The target is the UPF0102 protein Rsph17025_0472 from Cereibacter sphaeroides: MSGEVSHRAGFVAEEAVARIYERADRPVTARRWRGAAGEIDLIARDGAEVIFIEVKKSKSHAAAAARLSRRQMERIYGAASEFLAGEPLGQLTASRFDVALVDGMGRIEIIENAFAA

The starting nanobody, numbered sequentially along its chain: DVQLVESGGGLVQPGGSLRLSCAASGRTFSIYKSGWFRQAPGKEREFIGAITWSGRSTYYAVSEKGRFTISRDNSKNTLYLQMNSLRPEDTAVYYCAALTKYYGGGRVFYSLYWGQGTLVTVSS

Every structure and outcome here is a computed prediction, and none rests on a binding measurement.

Problem. What happens when the binder gets leucine in place of Tyr32 in CDR1, with serine for Val108 and glutamine for Tyr110 in CDR3?

Solution. The design is predicted to bind better and becomes the current lead. Gln110 gives up tyrosine's contact with target Glu49, stays against Ala94 and adds a hydrogen bond to the Ser95 backbone. Binder Leu32 and Ser108 only graze the target, so that bond is a plausible, though not isolated, cause.

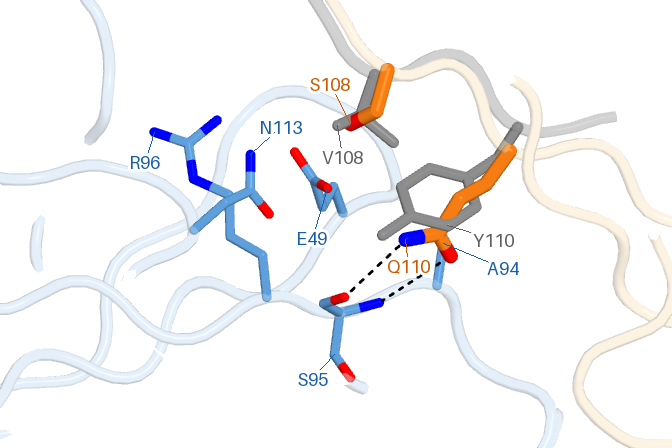
Glutamine for Tyr110 and serine for Val108, old side chains gray and new orange, with target Ala94, Ser95 and Asn113 in blue. In every panel, a dashed line is a polar contact in that particular model; a bond that most other predictions lack is treated as absent in the text.

Problem. How does the lead fare with tyrosine in place of both Leu32 and Gly35, and tryptophan for Leu99?

Solution. Predicted affinity is far lower, and no reliable pose emerges. Binder Leu99 rested on target Leu92 and Ala94, and Gly35 lay just beside Leu92, so large rings may overcrowd this spot.

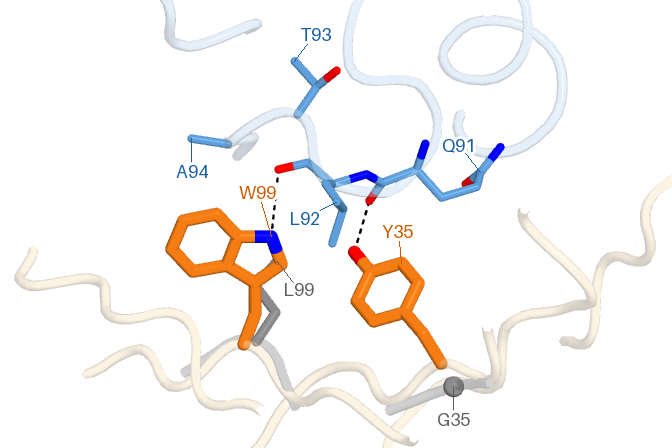
Tryptophan for Leu99 and tyrosine for Gly35, with target Leu92 and Ala94 and the old binder overlaid on the new pose.

Problem. What about tryptophan in place of Gly35, isoleucine for Leu99 and leucine for Gln110?

Solution. This trial is predicted to bind much worse, with no dependable placement. Leucine's side chain cannot hydrogen-bond to target Ser95, and bulk at binder position 35 may again interfere.

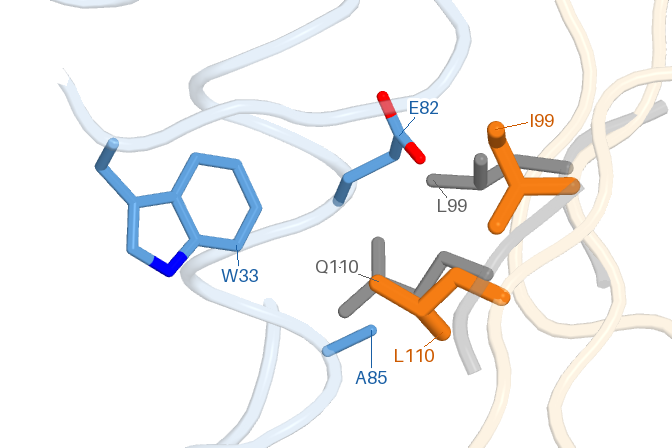
Leucine for Gln110 and isoleucine for Leu99, with target Trp33, Glu82 and Ala85 and the old binder overlaid on the new pose.

Problem. What follows from isoleucine in place of Ser30, alanine for Leu32 and valine for Ser108?

Solution. Predicted affinity is about the same, and the lead stands. Val108 sits more closely against target Asn113, Ala32 loses a faint touch on target Ala117, and position 30 stays out of contact.

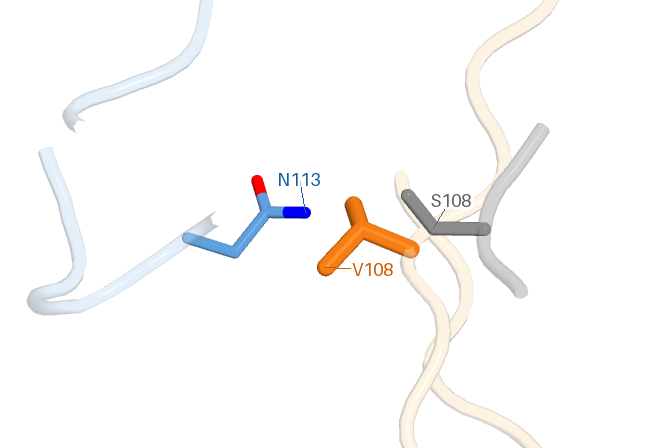
Valine for Ser108, with target Asn113.

Problem. How does the binder respond to aspartate in place of Ser54 in CDR2, with glutamine for Lys101 and tyrosine for Phe109 in CDR3?

Solution. The modelled interface improves slightly, making this the current lead. None of the new residues holds a steady contact, so the cause is unclear. Elsewhere, binder Leu112 settles against target Leu92, while binder Arg107 approaches the like-charged target Arg26 and Arg96.

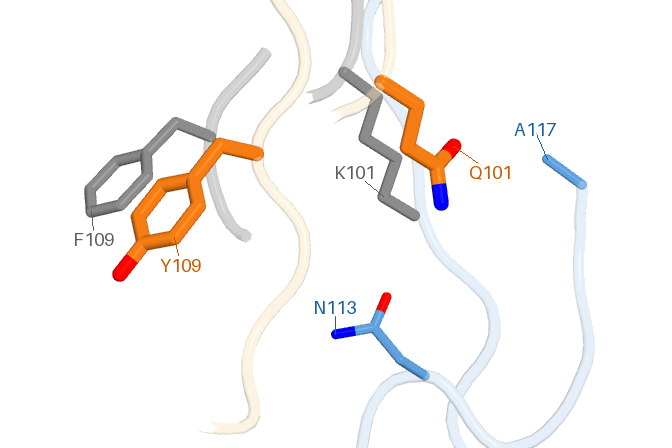
Glutamine for Lys101 and tyrosine for Phe109, with target Asn113 and Ala117.

Problem. What comes of threonine in place of both Ser57 and Ser111, glutamate for Tyr102 and tyrosine for Arg107?

Solution. The set is predicted to boost binding, and all four mutations are kept. Losing Arg107 costs a salt bridge to target Glu112 but probably relieves repulsion from Arg26 and Arg96. Binder Ser108 also gains a backbone hydrogen bond to target Asn113. The new residues themselves make no lasting contact.

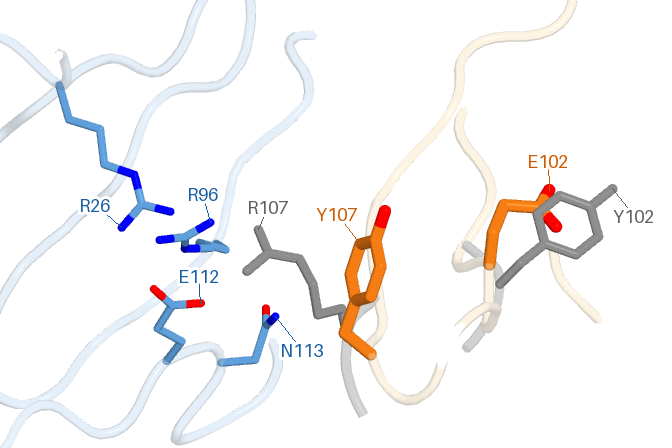
Tyrosine for Arg107 and glutamate for Tyr102, with target Arg26, Arg96, Glu112 and Asn113.

Problem. What is the effect of isoleucine in place of Lys33, arginine for Gln101 and serine for Gln110?

Solution. Predicted affinity is lower. Ile33 adds target Gln91 to its Leu92 contact, and Arg101 forms a salt bridge with target Glu49 and hydrogen bonds to Ser95 and Asn113. However, the short Ser110 loses its own Ser95 bond, and binder Phe47 and Ala50 leave target Leu92. These losses may outweigh the gains.

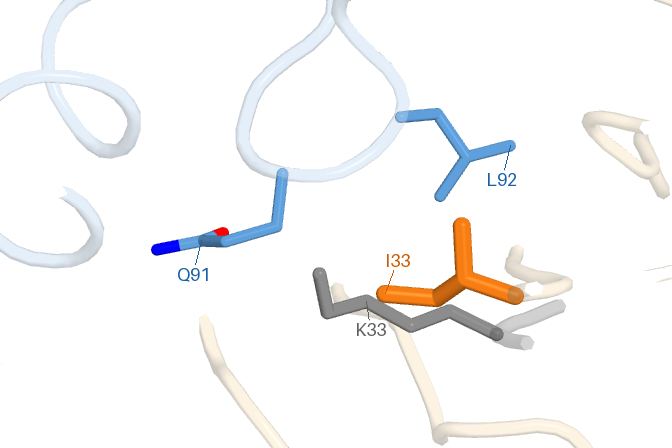
Isoleucine for Lys33, with target Gln91 and Leu92.

Problem. What if tryptophan goes in place of Gln110, with tyrosine for Leu32 and serine for both Asp54 and Thr111?

Solution. The modelled interface deteriorates sharply. Trp110 lies against target Ala94 and hydrogen-bonds to Glu49 instead of the Ser95 backbone, apparently a poor exchange. Binder Phe47 also parts from target Leu92, and binder Ser108 loses its bond to Asn113.

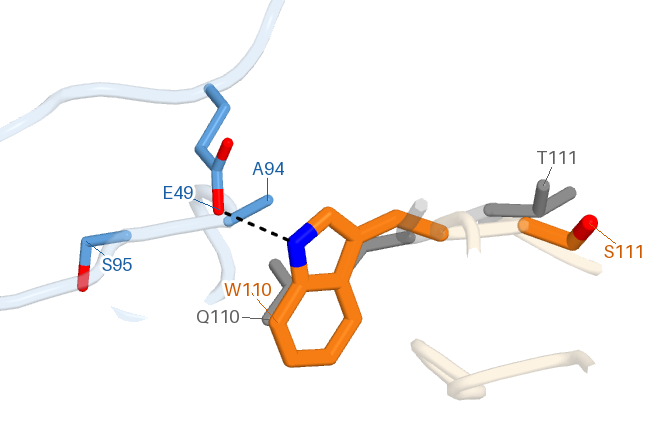
Tryptophan for Gln110 and serine for Thr111, with target Glu49, Ala94 and Ser95 and the old binder overlaid on the new pose.

Problem. How do histidine in place of Trp53, serine for Gly104 and valine for Ser108 fare?

Solution. Together they are predicted to diminish binding. Val108 still touches target Asn113 but without the backbone hydrogen bond. The other two positions have no steady contact before or after, though they could influence loop shape.

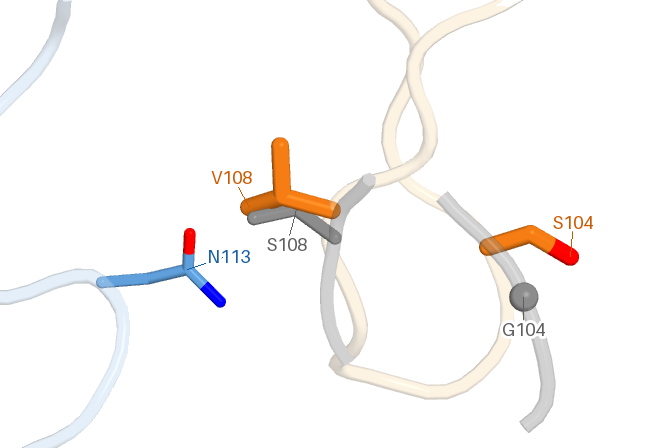
Valine for Ser108 and serine for Gly104, with target Asn113.

Problem. And valine in place of Ser108 alongside isoleucine for Ser30 and serine for Asp54?

Solution. The design is predicted to bind worse. Here Val108 keeps the backbone bond to target Asn113, and binder Leu32 gains contact with target Ala117, so the contacts do not explain the decline.

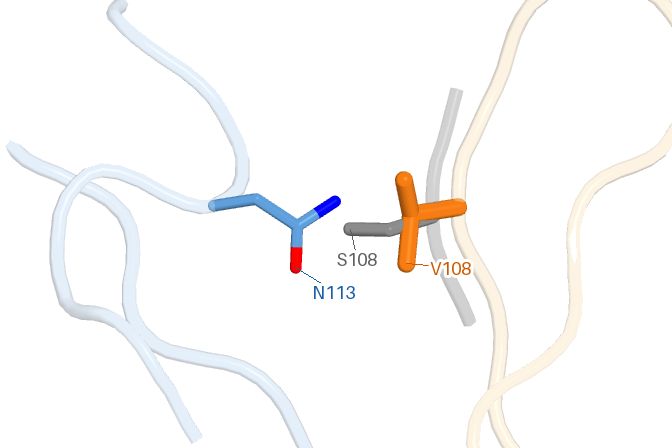
Valine for Ser108, with target Asn113.

Problem. What results from threonine in place of Ser108, phenylalanine for Tyr109 and tyrosine for Gln110?

Solution. Predicted affinity is much lower. Tyr110 retains target Ala94, but the hydrogen bonds to Ser95 and Asn113 both vanish, and binder Phe47 leaves target Leu92. New contacts with the target's helical Ser81 and Ala85 seem not to compensate.

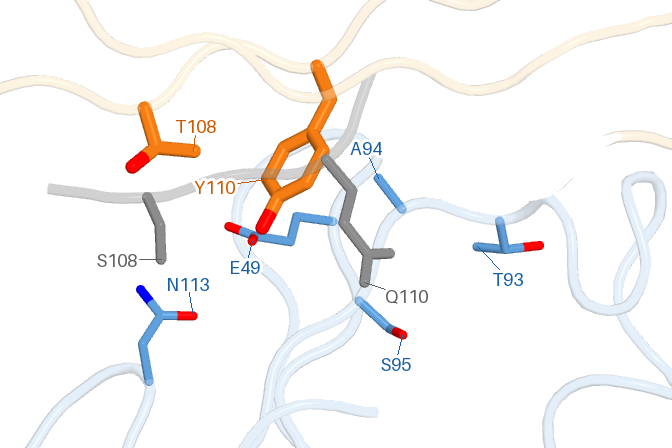
Tyrosine for Gln110 and threonine for Ser108, with target Ala94, Ser95 and Asn113.

Problem. What does histidine in place of both Tyr59 and Gln110 do, together with valine for Leu99?

Solution. The trial is predicted to bind far worse, and its pose is uncertain. The replaced residues together touched target Gln91, Leu92, Ala94 and Ser95, so several supports may weaken at once.

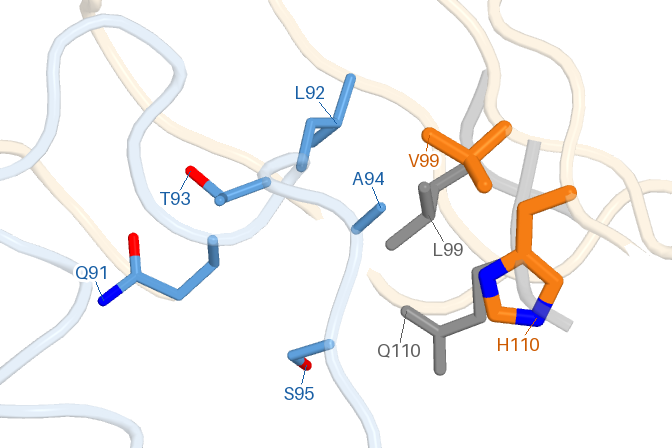
Valine for Leu99 and histidine for Gln110, with target Gln91 through Ser95.

Problem. What changes with serine in place of Thr52, glycine for Leu99 and tyrosine for Gln110?

Solution. The modelled interface deteriorates. Lacking a side chain, Gly99 only brushes target Leu92. Tyr110 loses the Ser95 bond but leans on target Leu92 and Ala94 and bonds to the Leu92 backbone, perhaps partly filling the space leucine leaves.

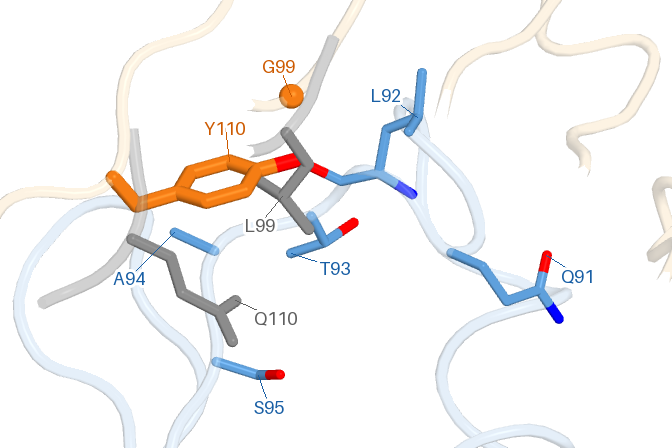
Tyrosine for Gln110 and glycine for Leu99, with target Gln91 through Ser95.

Problem. How about asparagine in place of Asp54, threonine for Leu99 and serine for Gln110?

Solution. These mutations are predicted to diminish binding greatly, leaving no trustworthy pose. Small, polar threonine probably covers target Leu92 and Ala94 poorly, and serine may be too short to reach Ser95.

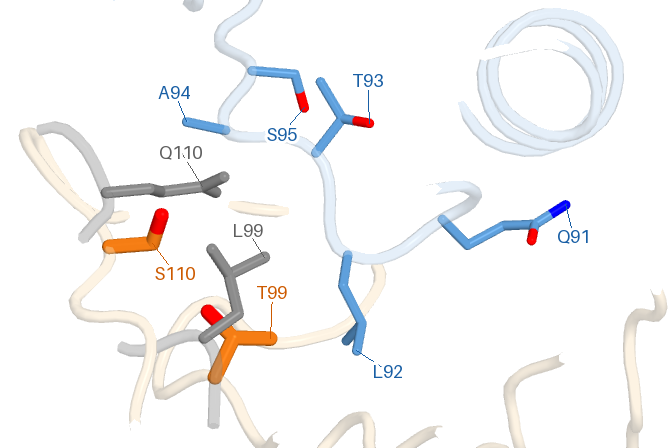
Threonine for Leu99 and serine for Gln110, with target Gln91 through Ser95.

Problem. What happens with glutamine in place of Ser34, valine for Ala50 and asparagine for Gln110?

Solution. Predicted affinity is far lower, and the binder cannot be placed with confidence. Asparagine keeps the amide but shortens its reach, while the other mutations add bulk near target Leu92. Either could be responsible.

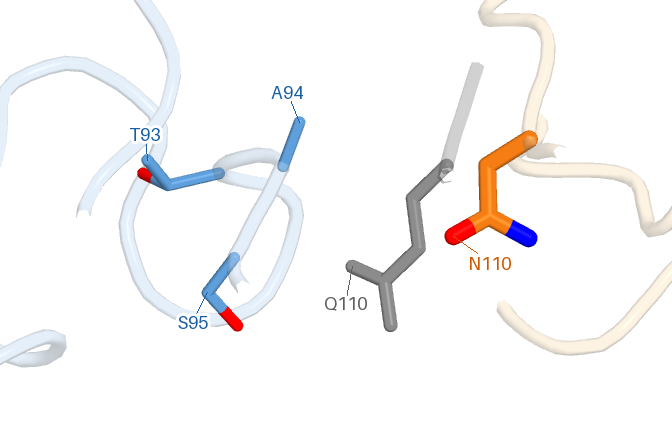
Asparagine for Gln110, with target Thr93, Ala94 and Ser95.

Problem. How does the lead take phenylalanine in place of Ser34, lysine for Ser108, leucine for Gln110 and isoleucine for Leu112?

Solution. It is predicted to bind worse. Lys108 trades the bond to target Asn113 for a salt bridge with Glu49, but sits near the positive Arg96. Leu110 touches target Glu49 and Ala94 without bonding to Ser95, and Ile112 shifts from target Leu92 to Leu89.

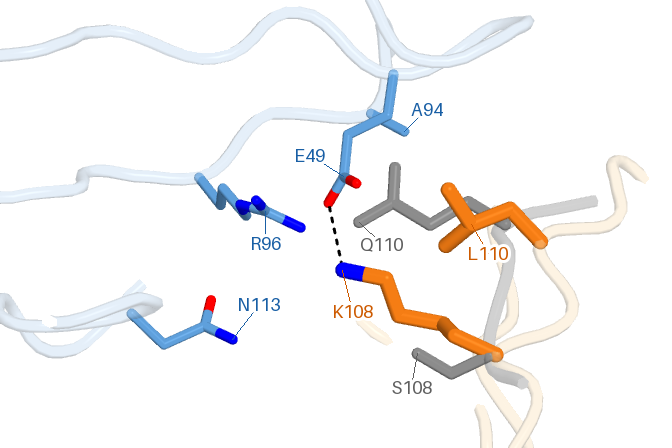
Leucine for Gln110 and lysine for Ser108, with target Glu49, Ala94, Arg96 and Asn113 and the old binder overlaid on the new pose.

The best design is the lead from the sixth trial, which also carries the mutations of the first and fifth: DVQLVESGGGLVQPGGSLRLSCAASGRTFSILKSGWFRQAPGKEREFIGAITWDGRTTYYAVSEKGRFTISRDNSKNTLYLQMNSLRPEDTAVYYCAALTQEYGGGYSYQTLYWGQGTLVTVSS

It is predicted to bind far better than the start, with moderate confidence in the modelled interface.

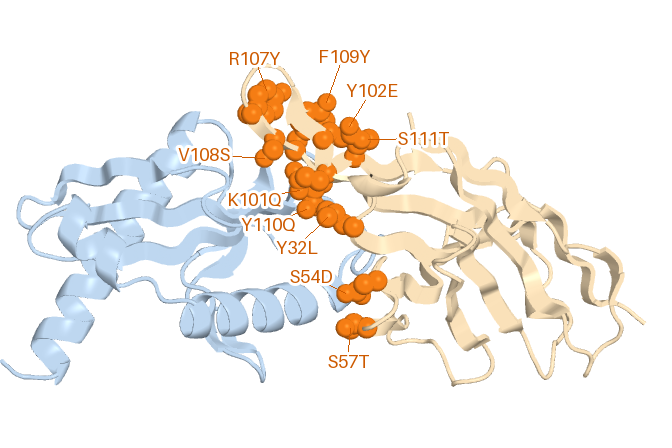
The final complex, target pale blue and binder pale orange, with side chains that differ from the start as orange spheres.

The predictions favor a largely hydrophobic cradle for the target loop from Leu89 to Ala94. Binder Phe37, Phe47 and Trp114 meet Leu89, and Tyr59 meets Gln91. Target Leu92 is surrounded by binder Lys33, Phe37, Phe47, Ala50, Leu99 and Leu112. Alongside, they favor glutamine at binder position 110, whose amide reaches the Ser95 backbone, serine at 108 beside Asn113, and an uncharged residue at 107 near the target's arginines.

They disfavor replacing Leu99 or Gln110 and enlarging binder positions 34, 35 or 50, although these mutations always come with others. New salt bridges to target Glu49 do not appear to repay looser packing around Leu92 and the loss of Gln110.